Client: The target is the CRISPR type III-B protein Cmr5 from a Blastocatellia bacterium: MLTRSQKLAQLVYEKVSAHGDRSKDEKDKYGAMAQKLPVLVRTAGLAQAIAFLEAKSKSKGGEMNGHLLKDLSGVLGLSSEEFVRKCREVELIGYLRLTQDVLAALLWFKRFSVSVLEDK

The starting binder is a nanobody: QVQLQESGGGLVQAGGSLRLSCAASGSILSTSDTGWYRQAPGKEREFVAAIVLEDLTLYADSVKGRFTISRDNAKNTVYLQMNSLKPEDTAVYYCAVLLLDEDLTQYWGQGTQVTVSS

Predicted structure:
Amino acid sequence: MLTRSQKLAQLVYEKVSAHGDRSKDEKDKYGAMAQKLPVLVRTAGLAQAIAFLEAKSKSKGGEMNGHLLKDLSGVLGLSSEEFVRKCREVELIGYLRLTQDVLAALLWFKRFSVSVLEDK
Amino acid sequence: QVQLQESGGGLVQAGGSLRLSCAASGSILSTSDTGWYRQAPGKEREFVAAIVLEDLTLYADSVKGRFTISRDNAKNTVYLQMNSLKPEDTAVYYCAVLLLDEDLTQYWGQGTQVTVSS
């Protein structure tokens, strides 16, 4: 039986490992953002961090940022649109809970980006 | 400084089995993600298997059901049991540790050769 943390790790592993056959440039873009986001959430807050990711996903060459946004949203059981809206709109108690859930998931995105996606 | 020492490689016929070992200096395995990687000639080093969260094991699709990663904390050693070996499994196998520090520092062993003849 998997614990809650083990289930989260497995879901994130499935999302991250699906990008393993992409080019080095694509994997590097995904990994760089995955490593940046936890810090950005902690320093600038959840809403600003996710708005930054969304903006980068819409800029030219931002396709891998779009994949990361989709993967993170999916691990949380949401569409990207629902996730971005929640990050912008939930009230204080819900915001703190959502922030904790996002940081827990981002820990695994960061670790697996290094262990599974980086060229060795 | 962390040092990793692989052993257990060798020549084996297809369908056979090998068990690789990775002994780590110090008590590093309890605070890190540990994994096995392999590199075939002319190819990039690829992920094979990992242990995270004490006992959650993760595998590349190409080895699922045939390989088993395990850890013995008392011996500070990680194992890769490789069953039903195929010629495609021929590679140098590396043990690696990812420290869960701010930098996510990764340490590598020297590698051990596995050769699977048909």
């Amino acid at each position: 039986m998997l614990t809650r943390s083990q289930k989260l790790a497995q879901l994130v592993y499935e999302k991250v490992s699906a990008h393993g056959d992409r080019s080095k440039d694509e994997k590097d873009k995904y990994g760089a953002m995955a490593q940046k986001l936890p810090v950005l959430v902690r320093t600038a807050g959840l809403a600003q961090a996710i708005a930054f990711l969304e903006a980068k996903s819409k800029s030219k060459g931002g396709e891998m940022n779009g994949h990361l946004l989709k993967d993170l949203s999916g691990v949380l059981g949401l569409s990207s649109e629902e996730f971005v809206r929640k990050c912008r709109e939930v009230e204080l108690i819900g915001y703190l809970r959502l922030t904790q859930d996002v940081l827990a998931a981002l820990l695994w995105f960061k670790r697996f980006s290094v262990s599974v996606l980086e060229d060795k | 400084q962390v040092q990793l020492q692989e052993s257990g490689g060798g020549l084996v016929q297809a369908g056979g089995s090998l068990r690789l070992s990775c002994a780590a200096s110090g008590s590093i395995l309890s605070t890190s993600d540990t994994g096995w990687y392999r590199q075939a000639p002319g190819k990039e080093r690829e992920f094979v298997a990992a242990i995270v969260l004490e006992d959650l094991t993760l595998y590349a699709d190409s080895v699922k059901g045939r390989f088993t990663i395990s850890r013995d904390n008392a011996k500070n050693t990680v194992y890769l049991q490789m069953n039903s070996l195929k010629p495609e499994d021929t590679a140098v196998y590396y043990c690696a540790v990812l420290l869960l520090d701010e930098d996510l520092t990764q340490y590598w062993g020297q590698g051990t050769q596995v050769t699977v003849s048909s």

Where does it sit?

Consultant: On a mostly helical surface that includes the target's Gln6, Tyr13 and the stretch from Trp108 to Lys120. The binder's CDR2 lies against target Gln6, Tyr13, Trp108 and Phe112, while CDR3 covers Lys110, Arg111 and Val114. CDR1 and several framework residues also make contact. Numbering is sequential along each chain and follows no antibody scheme. All structures and outcomes here are computed predictions, with no binding measured.

Client: What does Leu98→Met do? That CDR3 leucine rests against the target's Arg111 and Val114.

Consultant: The variant is a better predicted binder and becomes the reference, the design that subsequent mutations build on and are compared with. Methionine touches the same residues, and its flexible, unbranched chain may fit them more comfortably.

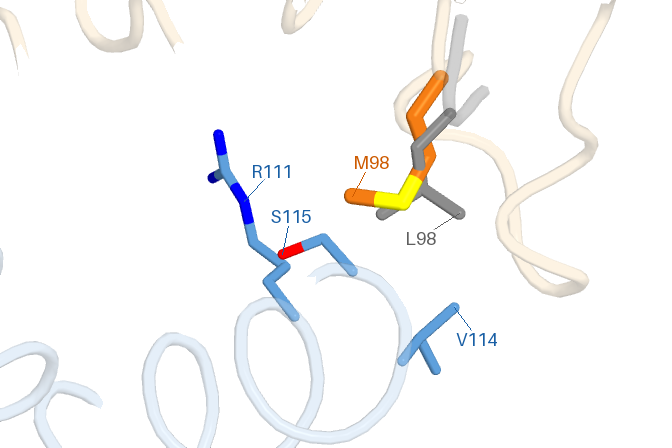
Leu98→Met, with the old side chain gray, the new one orange, and target Arg111, Val114 and Ser115 blue. Dashes in these pictures mark polar contacts in a single prediction; the text goes by what most predictions agree on, which may be fewer bonds.

Client: In CDR2, Leu58 lies against target Tyr13 and Phe112. How does Leu58→Ile fare?

Consultant: It comes out far behind in the prediction, and the binder cannot be placed reliably. Isoleucine branches closer to the backbone, which may spoil the fit against those aromatic rings.

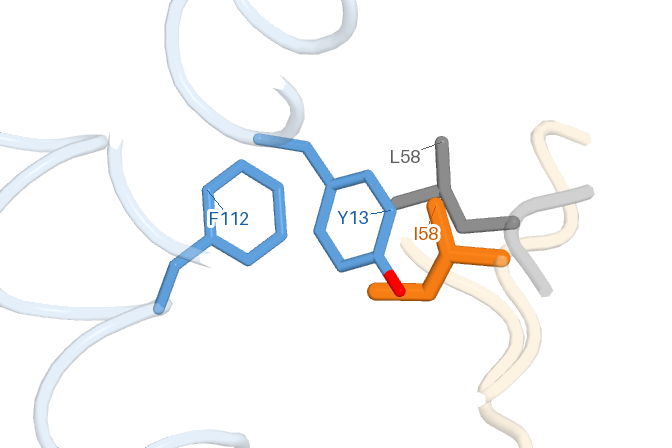
Leu58→Ile beside target Tyr13 and Phe112.

Client: What about Met98→Asp, where methionine meets target Arg111 and Val114?

Consultant: That is a much poorer predicted binder, so Met98 stays. No dependable pose emerges. Despite the nearby arginine, a short, charged side chain is probably a poor substitute for nonpolar packing.

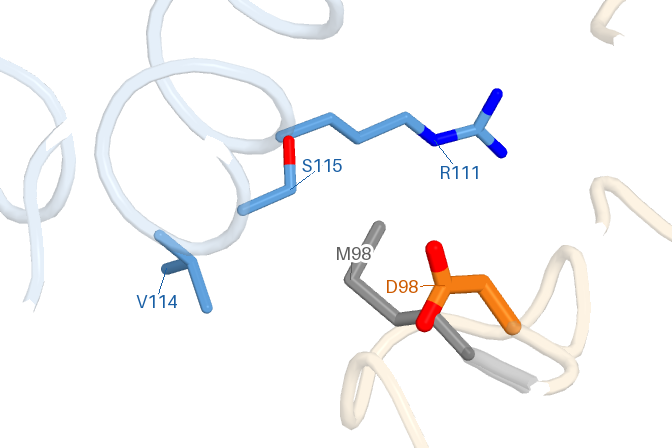
Met98→Asp near target Arg111, Val114 and Ser115.

Client: Val52 in CDR2 touches the target's Trp108. What happens with Val52→Phe?

Consultant: The prediction puts it far behind and leaves its position on the target uncertain. A phenyl ring may need more room than the tryptophan allows.

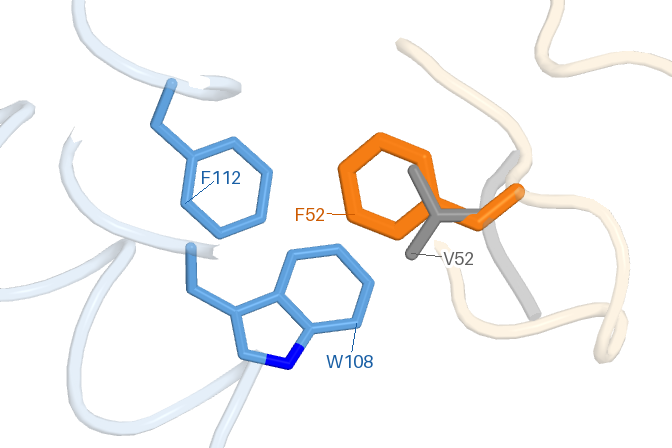
Val52→Phe overlaid on the reference pose, with target Trp108 and Phe112.

Client: And Gln106→Lys? This CDR3 glutamine hydrogen-bonds to target Lys120.

Consultant: It comes out ahead in the prediction, so Lys106 joins Met98 in the reference. The lysine hydrogen-bonds to the backbone of target Val114 and Lys120, plausibly because carbonyl oxygens near a helix end welcome a positive charge. Binder Glu44 and Arg45 gain salt bridges to target Lys27 and Asp119, respectively, while binder Tyr37 and Arg45 lose their packing against Lys120.

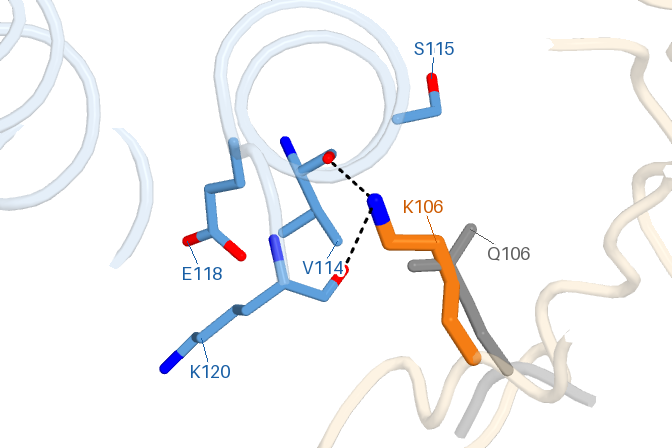
Gln106→Lys with target Val114, Ser115, Glu118 and Lys120.

Client: Leu56 in CDR2 leans on target Gln6. What does Leu56→Gln give?

Consultant: A far poorer predicted binder. Glutamine keeps that contact and adds a hydrogen bond to the Gln6 backbone, but the pose shifts, parting binder Glu44 from target Lys27 and binder Leu53 from target Ser5. The new bond apparently cannot make up for leucine's fit.

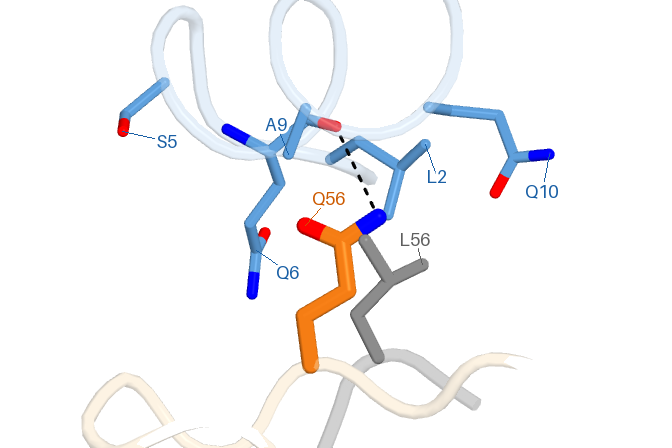
Leu56→Gln among target Leu2, Ser5, Gln6, Ala9 and Gln10.

Client: How about Leu56→Ile at that same contact with target Gln6?

Consultant: It falls far behind in the prediction, with no trustworthy placement. Isoleucine is similarly hydrophobic, so shape seems to matter here.

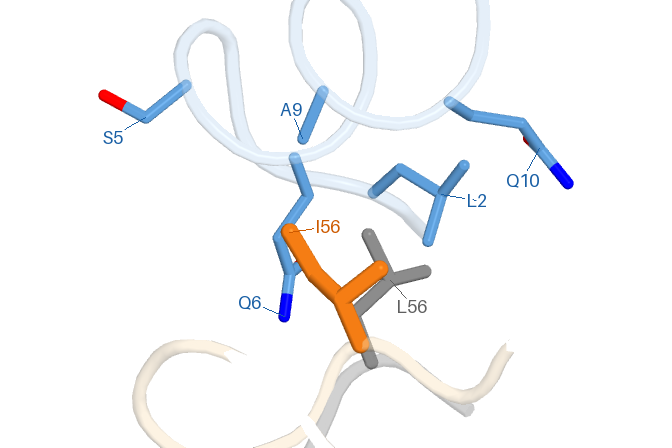
Leu56→Ile overlaid on the reference pose, near target Leu2, Gln6 and Ala9.

Client: And Leu56→Gly, removing the side chain that meets target Gln6?

Consultant: This too is a much poorer predicted binder, and its pose is unresolved. Glycine offers no side chain for packing and may also loosen the loop.

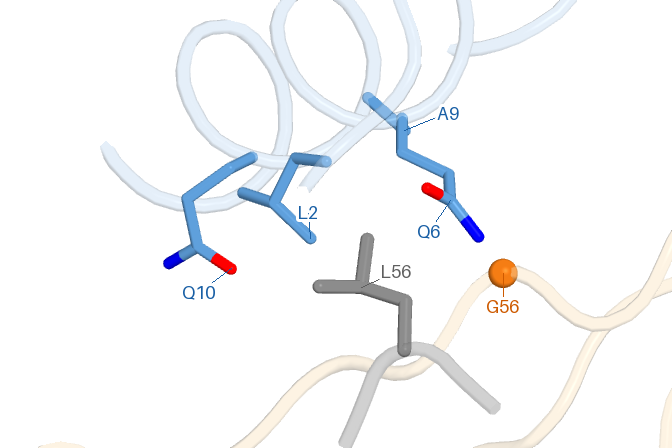
Leu56→Gly with target Leu2, Gln6, Ala9 and Gln10.

Client: Leu100 in CDR3 contacts target Arg111. What follows from Leu100→Phe?

Consultant: The variant comes out behind in the prediction. The ring still lies on Arg111. Elsewhere, binder Leu53 gains a backbone hydrogen bond to target Gln6, and target Asp119 trades its salt bridge with binder Arg45 for contact with Glu44. These mixed changes do not clearly explain the result.

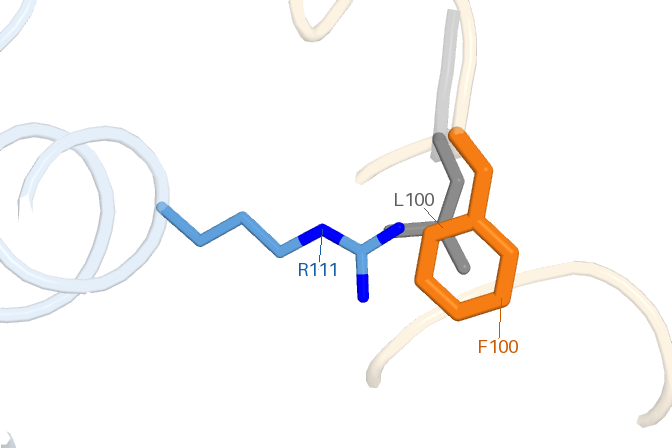
Leu100→Phe beside target Arg111.

Client: Leu104, also in CDR3, sits against target Lys110, Arg111 and Val114. What about Leu104→Gln?

Consultant: It is a poorer predicted binder. Glutamine still touches Lys110 and Val114 and hydrogen-bonds to the Lys110 backbone, but no longer meets Arg111. The valine and the hydrocarbon stems of those basic residues probably prefer a nonpolar partner.

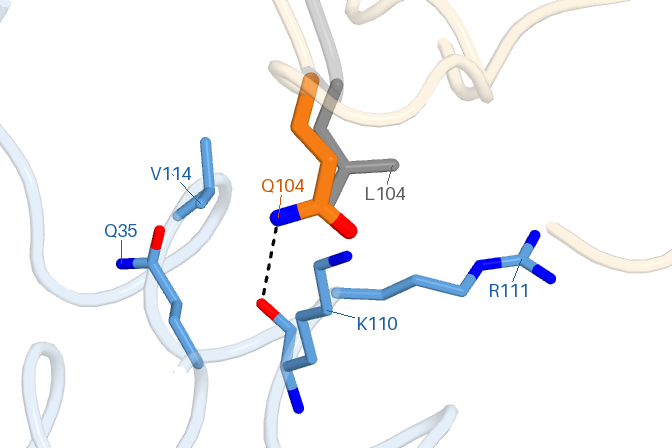
Leu104→Gln with target Gln35, Lys110, Arg111 and Val114.

Client: What does Leu53→Asp do in CDR2, where leucine touches the target's Ser5, Gln6 and Trp108?

Consultant: In the prediction it lands far behind, without a credible docked arrangement. Aspartate likely gives up packing on the tryptophan and is costly to shield from water.

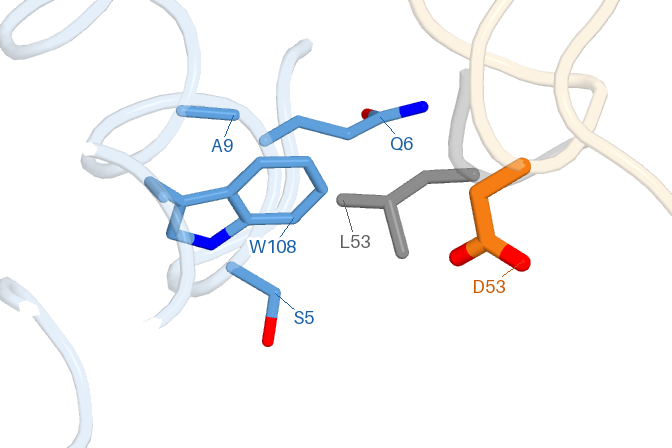
Leu53→Asp overlaid on the reference pose, with target Ser5, Gln6, Ala9 and Trp108.

Client: With Lys106 now in the binder, how does Leu58→Ile fare at the contact with target Tyr13 and Phe112?

Consultant: Again it is a far poorer predicted binder. This time isoleucine is placed against both rings, though binder Arg45 loses its salt bridge to target Asp119. Touching the same neighbours apparently does not guarantee an equally good fit.

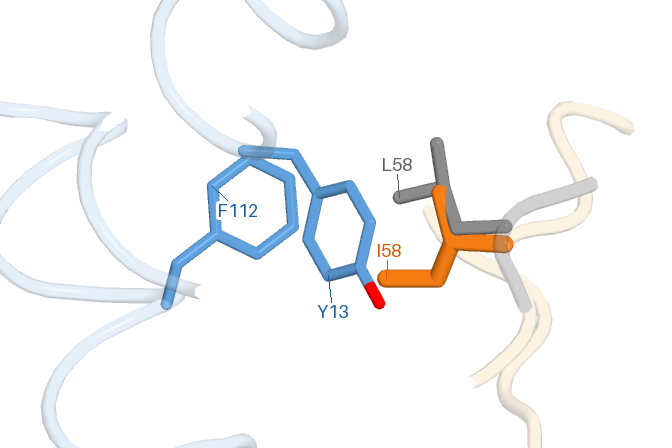
Leu58→Ile with target Tyr13 and Phe112.

Client: Suppose the leucine on target Gln6 becomes aromatic, with Leu56→Phe?

Consultant: That comes out far behind in the prediction. The ring reaches target Leu2, Gln6 and Ala9, but binder Asp55 loses its hydrogen bond to Gln6, and the binder's own Trp108 leaves target Lys120. The added bulk may disturb how the nanobody sits.

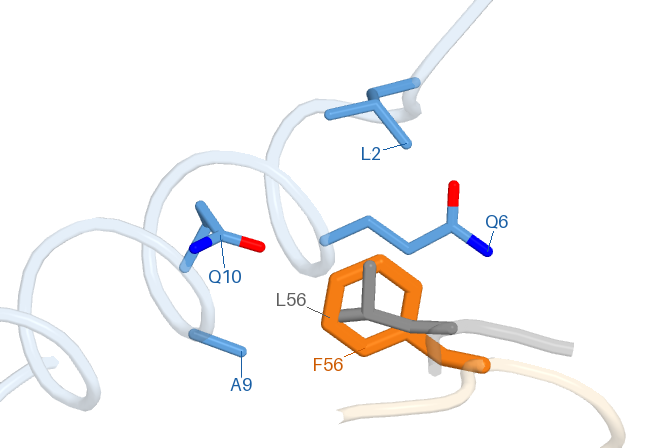
Leu56→Phe among target Leu2, Gln6, Ala9 and Gln10.

Client: And a small polar residue facing target Gln6, Leu56→Ser?

Consultant: Serine makes a much poorer predicted binder, with no settled pose. It is probably too short and polar to replace leucine's packing.

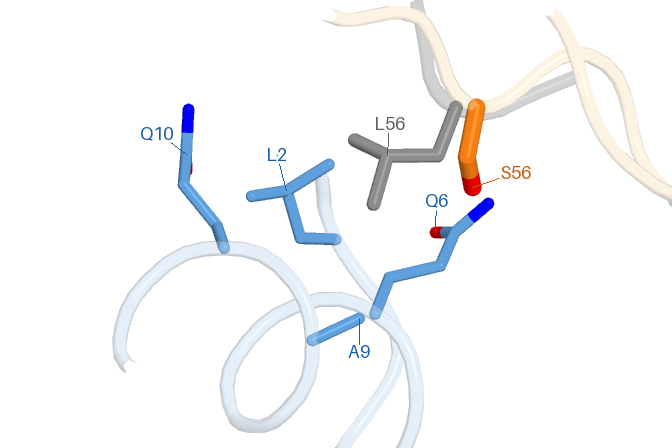
Leu56→Ser overlaid on the reference pose, near target Leu2, Gln6, Ala9 and Gln10.

Client: What about Leu104→Trp, where leucine covers target Lys110, Arg111 and Val114?

Consultant: The prediction places it far behind. Tryptophan keeps Lys110 and Arg111 and reaches target Leu107, but gives up Val114. Other losses include binder Met98's contact with target Ser115 and binder Glu102's backbone hydrogen bond to Lys110, suggesting that the large ring displaces CDR3.

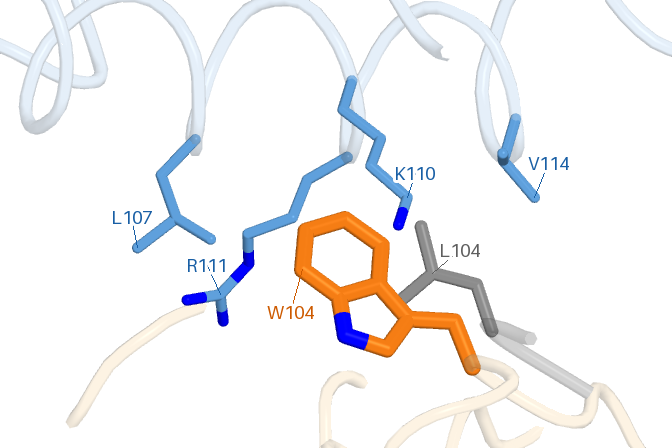
Leu104→Trp with target Leu107, Lys110, Arg111 and Val114.

Client: How does Leu58→Trp do, replacing the leucine against target Tyr13 and Phe112?

Consultant: It is a far poorer predicted binder, and no convincing complex forms in the model. Taken with isoleucine, this suggests a space closely matched to leucine's size and branching.

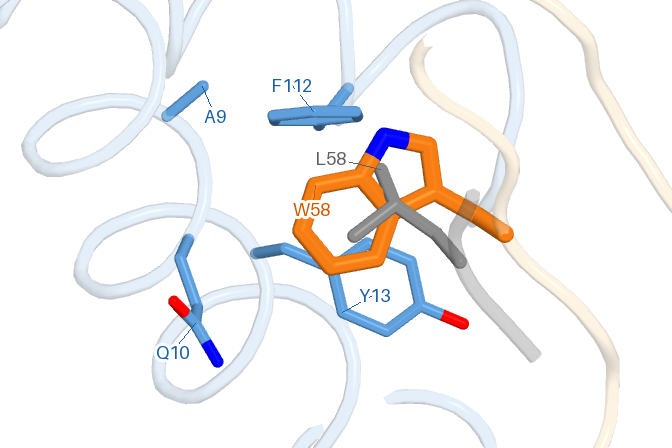
Leu58→Trp near target Ala9, Gln10, Tyr13 and Phe112.

Client: Leu99 in CDR3 has no consistent contact with the target. What does Leu99→Pro do?

Consultant: It comes out ahead in the prediction, and Pro99 enters the reference. Proline only grazes target Arg111, so it may act indirectly by restricting the loop's shape. Binder Asp33 gains contact with target Trp108, and binder Leu53 a backbone hydrogen bond to target Gln6. Meanwhile, the salt bridges from binder Glu44 and Arg45 disappear, as does binder Leu100's contact with Arg111.

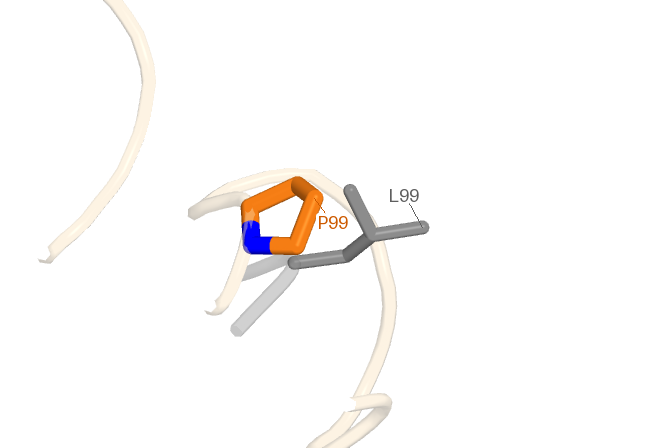
Leu99→Pro, with no target residue near enough to be drawn.

Client: Met98 now touches target Arg111, Val114 and Ser115, with a backbone hydrogen bond to Arg111. What about Met98→Glu?

Consultant: The result is a much poorer predicted binder. Glutamate forms a salt bridge with Arg111 but loses Val114 and Ser115, and binder Tyr37 loses its hydrogen bond to the Ser115 backbone. As with aspartate, charge seems unable to replace nonpolar coverage.

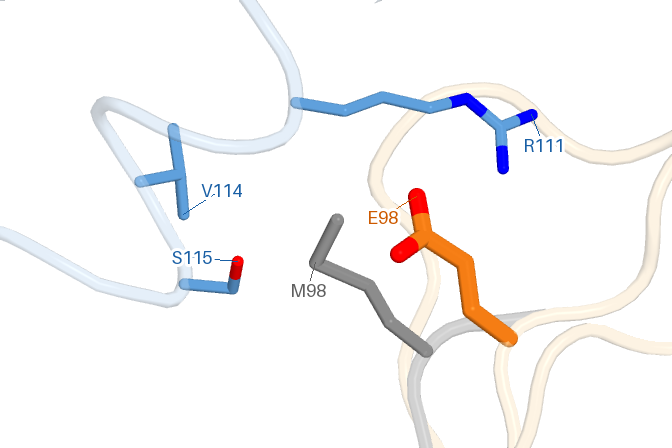
Met98→Glu with target Arg111, Val114 and Ser115.

Client: In this reference, Leu56 nestles among target Leu2, Gln6, Ala9 and Gln10. What does Leu56→His give?

Consultant: It comes out far behind in the prediction and cannot be positioned with confidence. A flat, polar ring probably matches this patch less well than leucine does.

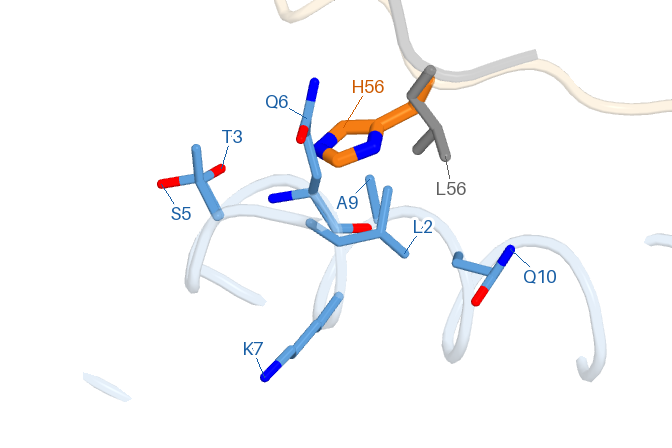
Leu56→His overlaid on the reference pose, with target residues including Leu2, Gln6, Ala9 and Gln10.

Client: Which design is best overall?

Consultant: Leu98→Met/Leu99→Pro/Gln106→Lys is a far better predicted binder than the starting nanobody, and its interface is modelled with confidence. Its sequence is: QVQLQESGGGLVQAGGSLRLSCAASGSILSTSDTGWYRQAPGKEREFVAAIVLEDLTLYADSVKGRFTISRDNAKNTVYLQMNSLKPEDTAVYYCAVMPLDEDLTKYWGQGTQVTVSS

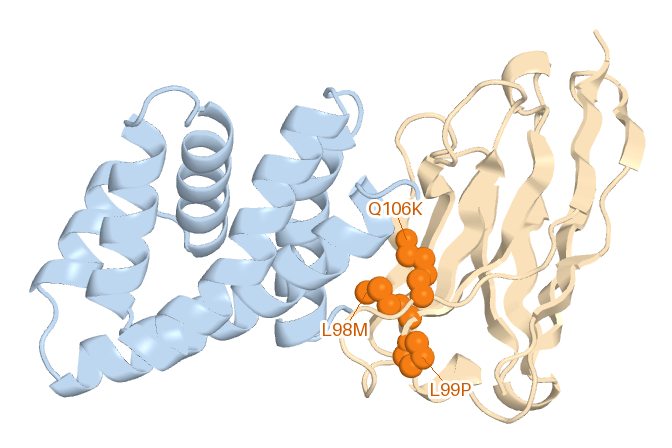
The final complex, with the target pale blue, the binder pale orange and the mutated side chains as orange spheres.

Client: What does this target want from a binder?

Consultant: The predictions favor moderately sized nonpolar side chains fitted closely to its helices. In CDR2, that means Val52 and Leu53 on target Trp108, Leu56 around target Gln6 and Ala9, and Leu58 on target Tyr13 and Phe112. In CDR3, they favor Met98 and Leu104 over target Arg111 and Val114, proline at 99, perhaps to shape the loop, and lysine at 106 to reach the target's backbone.

Around these, binder Asp33 pairs with target Arg111, binder Tyr37 hydrogen-bonds to target Ser115, and binder Phe47 covers target Tyr13 and Val116, though no variant tests their importance.

The predictions disfavor acidic residues at binder positions 53 and 98, even when a salt bridge forms, and glutamine at 56 or 104, even with an added hydrogen bond. They also disfavor aromatic bulk at 52, 56, 58, 100 and 104, and very small residues at 56. At 56 and 58 they favor leucine specifically, even over isoleucine.